# Mutations in a nanobody designed against ParE

The target was the plasmid stabilization system protein ParE from Hyphomicrobiales.

Target sequence: MRVVFTAAALDDLDRILDHIAENFPTVAEPFRTRLTAVLARIGEWPQSAQHVADDPGVRLAPLIRYPYNVFYRVTADAVEILHIHHVARE

Starting nanobody (VHH), numbered sequentially along the chain: EVQLQESGGGLVQAGGSLRLSCAASGRAFSTYAMGWFRQAPGKEREFVAEIWRSGKTTYYADSVKGRFTISRDNAKNTVYLQMNSLKPEDTAVYYCAAMEIATGEYVYWGQGTQVTVSS

A model of the two together, with the target as the first chain:
């Protein structure tokens, strides 16, 4: 399924990648590899990730090994990436 | 949906420098990560460098680290490869490419520009 980014999600991505490249350069390349793998999985199996409990139209895919979540929804013709956020502590 | 055209290739002596440019036409250049690849005769195409949307996040093949610098100017829809301390083994056709961020795959390619490094 085609994957598209909102403007907000692109801004999130830019901030995260730049932060990692500036502050954690040794993880920049493996982080990029993990991110693209998760995005590809979302496009391939858009219905496999959990719903957000308080917003059933939104799904959450964790990056595993990195403390970030990808928030997305499935529309009729695309997967729409809404936000990429640092994991909130509970 | 983006068209790419490389320029700046040519013949240079070992130890010299060369700057490649890649002009993008079409919409949404700033939405792509961009890269340079190269292919020598009889060899497989190899990754050289990659730069993400903001221009701050870059990656390099080990063989070029410290000698090559990738940069981009989103206002001019252009990506560059500054090549310093060139070696005969850098001789290749150099390709500019654009990555679909959602897949991590390079899907748009230029026609290539020849770089020849003489000893």
């Amino acid at each position: 399924m085609r994957v598209v980014f909102t403007a907000a999600a692109l801004d999130d991505l830019d901030r995260i990648l730049d932060h990692i490249a500036e502050n954690f350069p040794t993880v920049a390349e493996p982080f990029r590899t993990r991110l693209t793998a998760v995005l590809a999985r979302i496009g391939e199996w858009p219905q496999s990730a959990q719903h957000v409990a308080d917003d059933p139209g939104v799904r959450l895919a964790p990056l595993i090994r990195y403390p970030y979540n990808v928030f997305y929804r499935v529309t009729a013709d695309a997967v729409e990436i809404l936000h990429i956020h640092h994991v909130a502590r509970e | 949906e983006v068209q790419l055209q490389e320029s700046g290739g040519g013949l240079v002596q070992a130890g010299g420098s060369l700057r490649l440019s890649c002009a993008a036409s079409g919409r949404a250049f700033s939405t792509y990560a961009m890269g340079w690849f190269r292919q020598a005769p009889g060899k497989e195409r190899e990754f050289v460098a990659e730069i993400w949307r903001s221009g701050k996040t870059t990656y390099y093949a080990d063989s070029v680290k410290g000698r090559f610098t990738i940069s981009r100017d989103n206002a001019k829809n252009t990506v560059y490869l500054q090549m310093n301390s060139l070696k005969p083994e850098d001789t290749a056709v150099y390709y500019c490419a654009a990555m679909e961020i959602a897949t991590g795959e390079y899907v748009y390619w230029g026609q290539g520009t020849q770089v020849t490094v003489s000893s």

All structures and outcomes were computed predictions, and none was measured in a laboratory.

Round 1. M99→V shortened a residue in the nanobody's CDR3 loop that only grazed target R32. Predicted binding was much weaker, and the starting design remained the baseline. The variant could not be placed reliably on ParE, and the one marginal contact did not explain so large a loss.

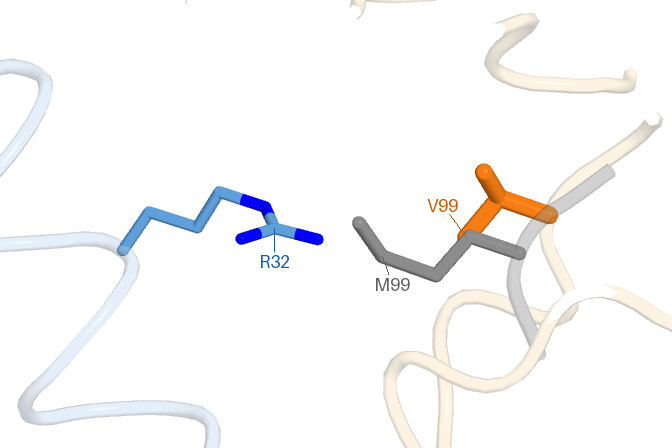
M99→V near target R32, with the old side chain in gray, the new one in orange and the target in blue. These views use one predicted model apiece and draw its polar contacts as dashes; only those that persist from model to model count as bonds in the text.

Round 2. K56→S replaced a CDR2 lysine that lay against target D18. The variant was predicted to bind far more weakly. No dependable bound structure emerged, but serine probably lacked the reach and positive charge that suited this acidic part of the target helix.

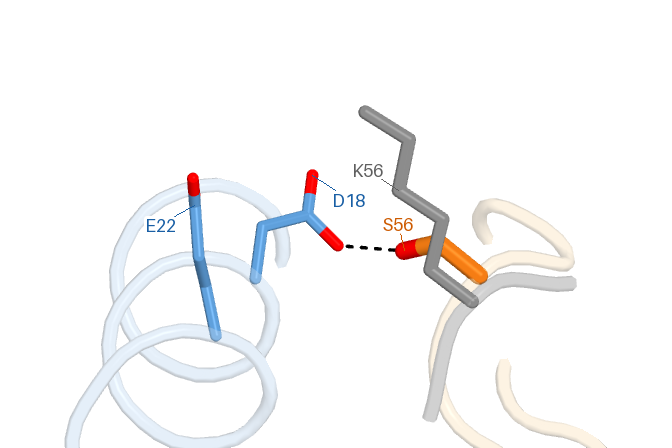
K56→S with target D18 and E22.

Round 3. R53→G removed a CDR2 side chain that rested on target L10 and D14 and formed a salt bridge with the latter. Predicted binding weakened sharply, leaving the nanobody's placement uncertain. Glycine could supply neither the charge pair nor the packing, and may also have loosened the loop.

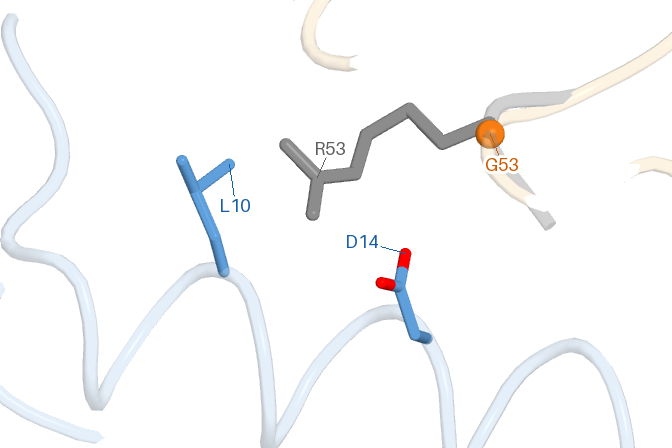
R53→G laid onto the earlier design's pose, with target L10 and D14.

Round 4. K56→T put a short, branched residue in place of the lysine touching target D18. This design was predicted to bind much more weakly and had no well-defined bound position. Threonine's extra methyl group, relative to serine, apparently could not substitute for a long, charged chain.

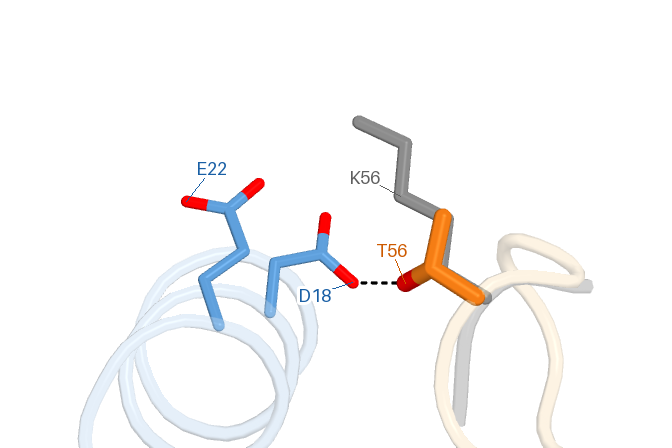
K56→T with target D18 and E22.

Round 5. G104→N added a polar side chain in CDR3, where glycine had only brushed target R32 and T36. Predicted binding was essentially unchanged, and the mutation was not kept. N104 hydrogen-bonded to target R32, but binder T57 and Y59 lost their hydrogen bonds to the target backbone, so gains and losses may have cancelled.

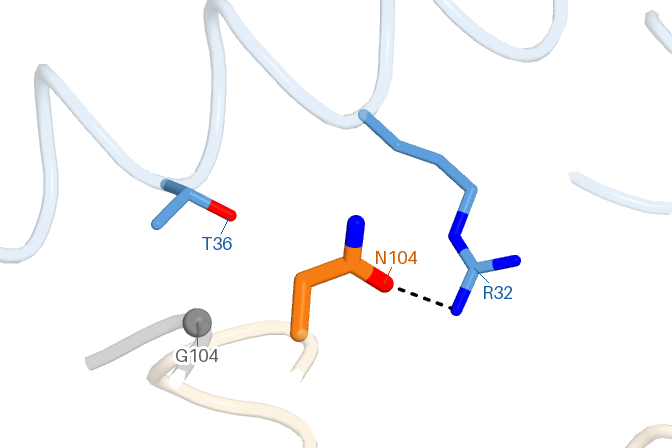
G104→N with target R32 and T36.

Round 6. T57→S trimmed a CDR2 threonine that touched target A21 and hydrogen-bonded to target D18 and the L17 backbone. The variant was predicted to bind about as tightly as the baseline, which stayed in place. Serine kept both hydrogen bonds but lost the A21 contact, and binder Y59 also lost contacts. The methyl group thus appeared dispensable.

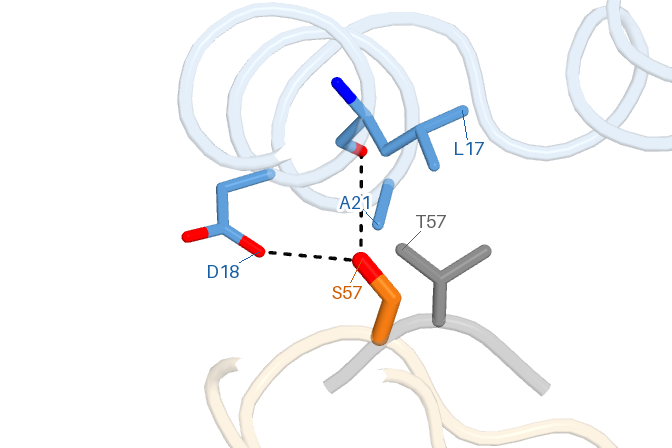
T57→S with target L17, D18 and A21.

Round 7. R53→K exchanged the arginine on target L10 and D14 for another basic residue. Predicted binding was far weaker, with no trustworthy model of the complex. Charge alone seemed insufficient, perhaps because arginine's flat guanidinium group can engage a carboxylate in ways that lysine's amine cannot.

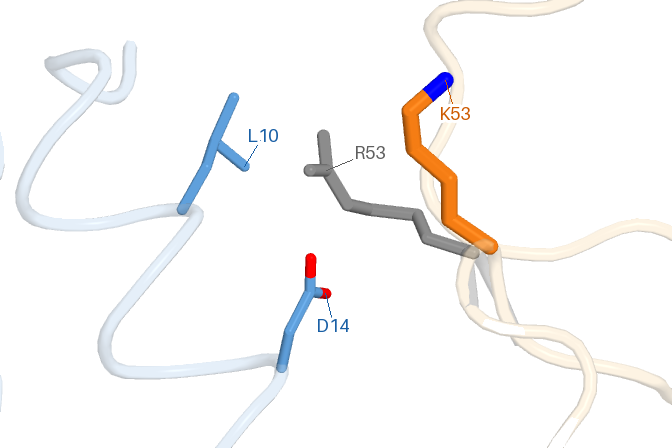
R53→K laid onto the earlier design's pose, with target L10 and D14.

Round 8. Y59→W enlarged a CDR2 aromatic residue that lay across target A28, E29 and R32 and hydrogen-bonded to the A28 backbone. The variant was predicted to bind more tightly and became the baseline. W59 settled against target L17, while binder W52 gained a hydrogen bond to target D14 and binder T57 lost its bond to the L17 backbone. The broader ring plausibly covered the hydrophobic leucine better.

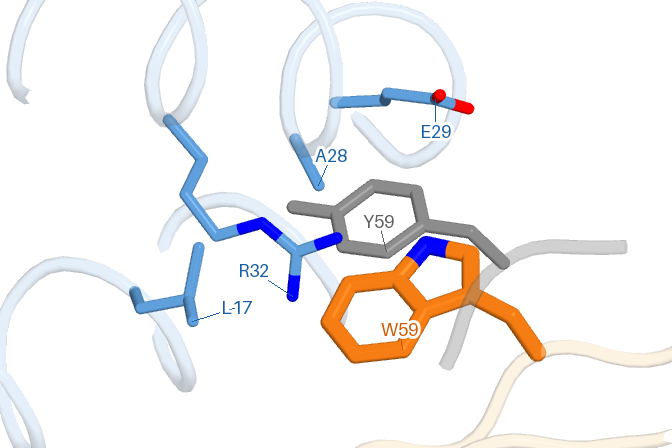
Y59→W with target L17, A28, E29 and R32.

Round 9. A102→Q lengthened a CDR3 residue that sat against V3 and F5 on the target's strand. Much weaker binding was predicted, and the bound arrangement was unresolved. A long, polar side chain probably fitted poorly so close to these nonpolar residues.

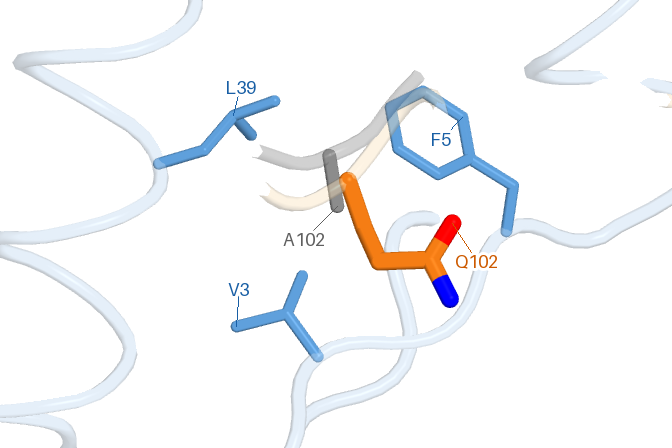
A102→Q with target V3, F5 and L39.

Round 10. G104→W placed a large ring where the baseline's glycine made only faint contact with target T36. Predicted binding stayed about level, so glycine was retained. The nanobody shifted, and W104 contacted target F5, L13, R32, L35 and L39 and hydrogen-bonded to T36. Binder W52 lost its packing with target R32, and binder R53 its hold on target L10, which may have offset the gain.

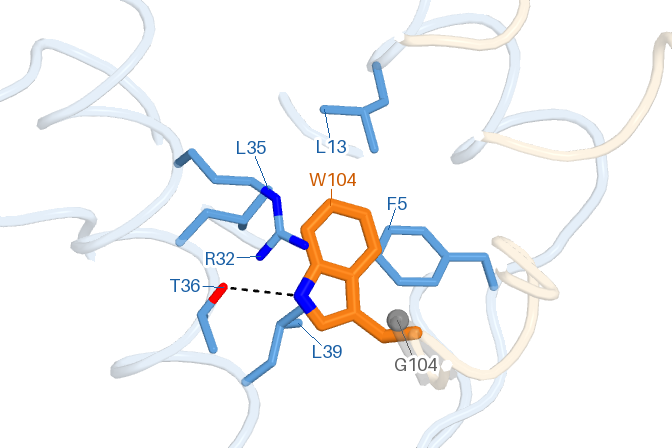
G104→W with the old binder laid onto the new pose, showing target F5, L13, R32, L35, T36 and L39.

Round 11. T57→M replaced the threonine that hydrogen-bonded to target D18 and touched A21. The design was predicted to bind far more weakly. Methionine reached target L17, I20, A21 and A28, but the D18 bond disappeared, as did hydrogen bonds from binder W52 and R53. Since serine had been tolerated, the site seemed to prefer a small hydroxyl-bearing residue to added hydrophobic bulk.

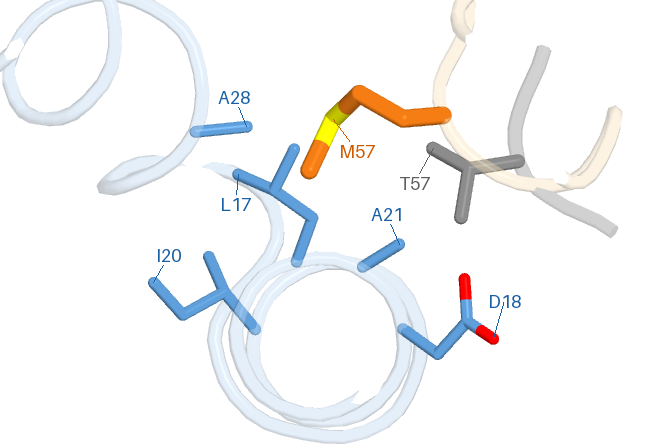
T57→M with target L17, D18, I20, A21 and A28.

Round 12. I101→V removed one carbon from a CDR3 side chain resting on target F5. Predicted binding was stronger, and the mutation joined W59 in the baseline. Valine only skimmed target F5, L10 and T36, while binder T31 gained contact with target L10 and binder A102 left target V3. These contacts offered no clear explanation, although a smaller residue may have eased the loop's fit.

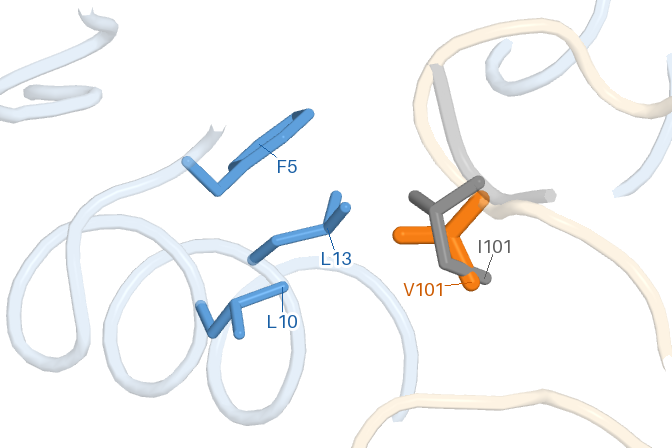
I101→V with target F5, L10 and L13.

Round 13. R53→H replaced the arginine that now lay against target L10 and D14, with a hydrogen bond to the L10 backbone and a salt bridge to D14. The variant was predicted to bind much more weakly and could not be positioned with confidence. Histidine, shorter and mostly neutral, was unlikely to preserve the salt bridge.

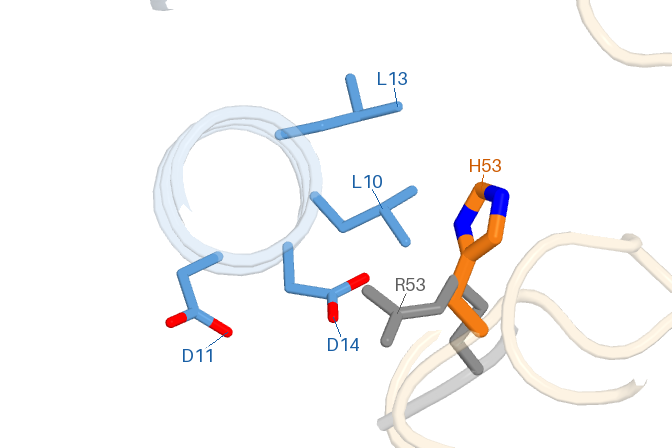
R53→H with target L10, D11, L13 and D14.

Round 14. R53→Y substituted a larger aromatic ring for the same arginine on target L10 and D14. Predicted binding was again far weaker, and no reliable complex was obtained. Together with glycine, lysine and histidine, this suggested a need for arginine's combination of length, charge and shape.

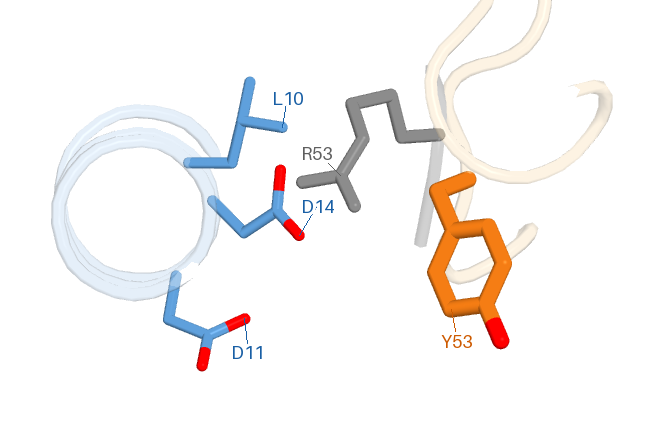
R53→Y laid onto the earlier design's pose, with target L10, D11 and D14.

Round 15. G104→W was applied to the V101 baseline, in which glycine still only grazed target T36. The variant was predicted to bind more tightly and was carried forward. W104 met target F5, L13, R32, L35 and L39 and hydrogen-bonded to T36, as before. Binder K56 gained a salt bridge to target E22 and binder T57 regained its bond to the L17 backbone, although some packing on target L10 and R32 was lost. Only residue 101 differed from round 10, so valine may have given the ring room to exploit this largely hydrophobic patch.

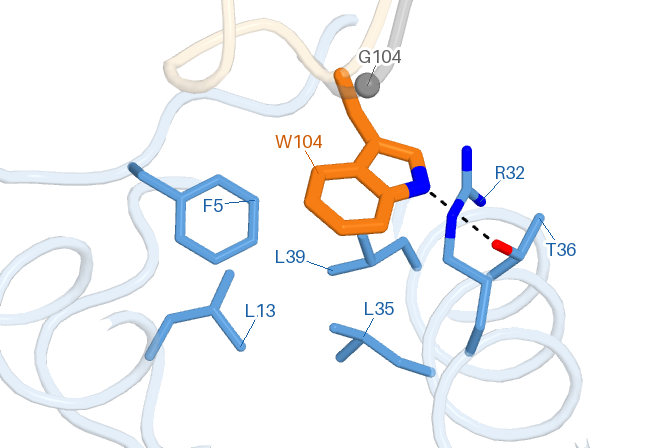
G104→W with the old binder laid onto the new pose, beside target F5, L13, R32, L35, T36 and L39.

Round 16. W59→Y restored the starting residue where tryptophan now spanned target L17, A28, E29 and R32 and hydrogen-bonded to the A28 backbone. Predicted binding became much weaker. Tyrosine kept the other packing but lost L17 and the backbone bond, while binder T57 gained a hydrogen bond to target D18. As in round 8, reaching L17 appeared to be tryptophan's advantage.

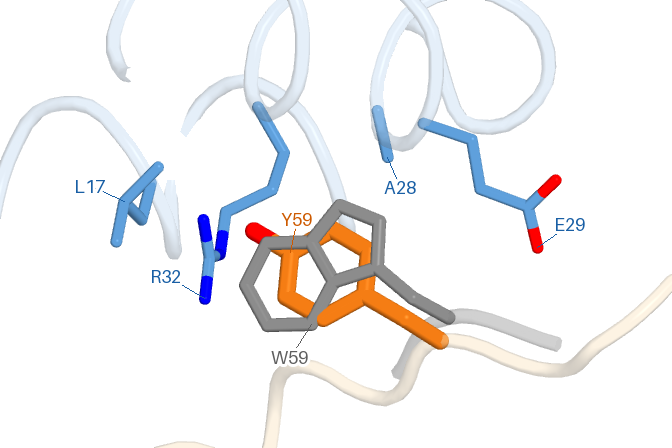
W59→Y with target L17, A28, E29 and R32.

Round 17. K56→F replaced the lysine that lay along target D18 and paired with E22. The design was predicted to bind more weakly, and lysine was kept. Phenylalanine touched target D18 and A21 but could form no salt bridge. The loss was milder than with serine or threonine on the starting baseline, suggesting that both reach and charge contributed.

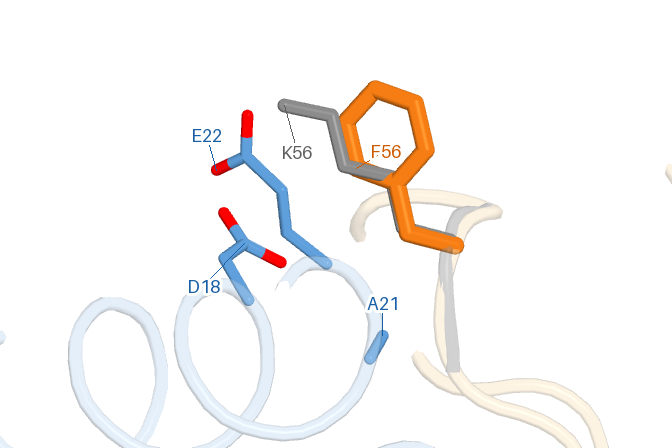
K56→F with target D18, A21 and E22.

The best design, from round 15, combined Y59→W, I101→V and G104→W. It was predicted to bind far more tightly than the starting nanobody, and its interface was modelled with confidence.

Final sequence: EVQLQESGGGLVQAGGSLRLSCAASGRAFSTYAMGWFRQAPGKEREFVAEIWRSGKTTWYADSVKGRFTISRDNAKNTVYLQMNSLKPEDTAVYYCAAMEVATWEYVYWGQGTQVTVSS

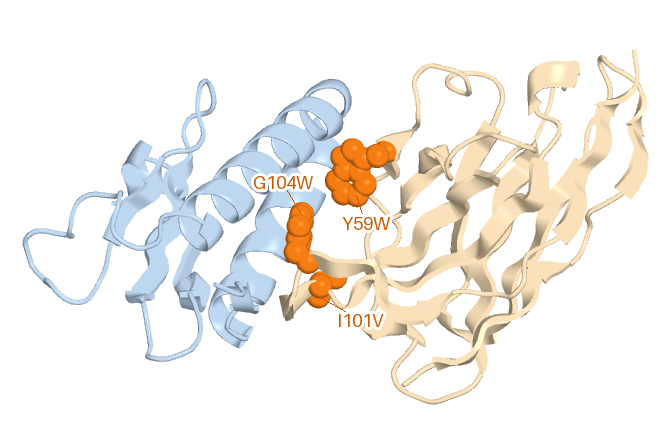
The final complex, with ParE in pale blue, the nanobody in pale orange and the side chains that differ from the start as orange spheres.

Overall, the predictions favored a binder that matched ParE's acidic helix with polar and basic CDR2 residues: arginine at 53 for target D14, lysine at 56 for target D18 and E22, and a small hydroxyl-bearing residue at 57. Binder E50, W52 and S54 also engaged the target, but were never varied. Tryptophan was favored at 59, over target L17 and A28, and at 104, against target F5, L13, L35 and L39, although the latter helped only with valine at 101. A small residue seemed to suit 102, where alanine ended with a backbone hydrogen bond to target F5. The predictions argued against replacing binder R53, even with lysine, putting neutral residues at 56, adding bulk at 57 or 102, and shortening M99 to valine.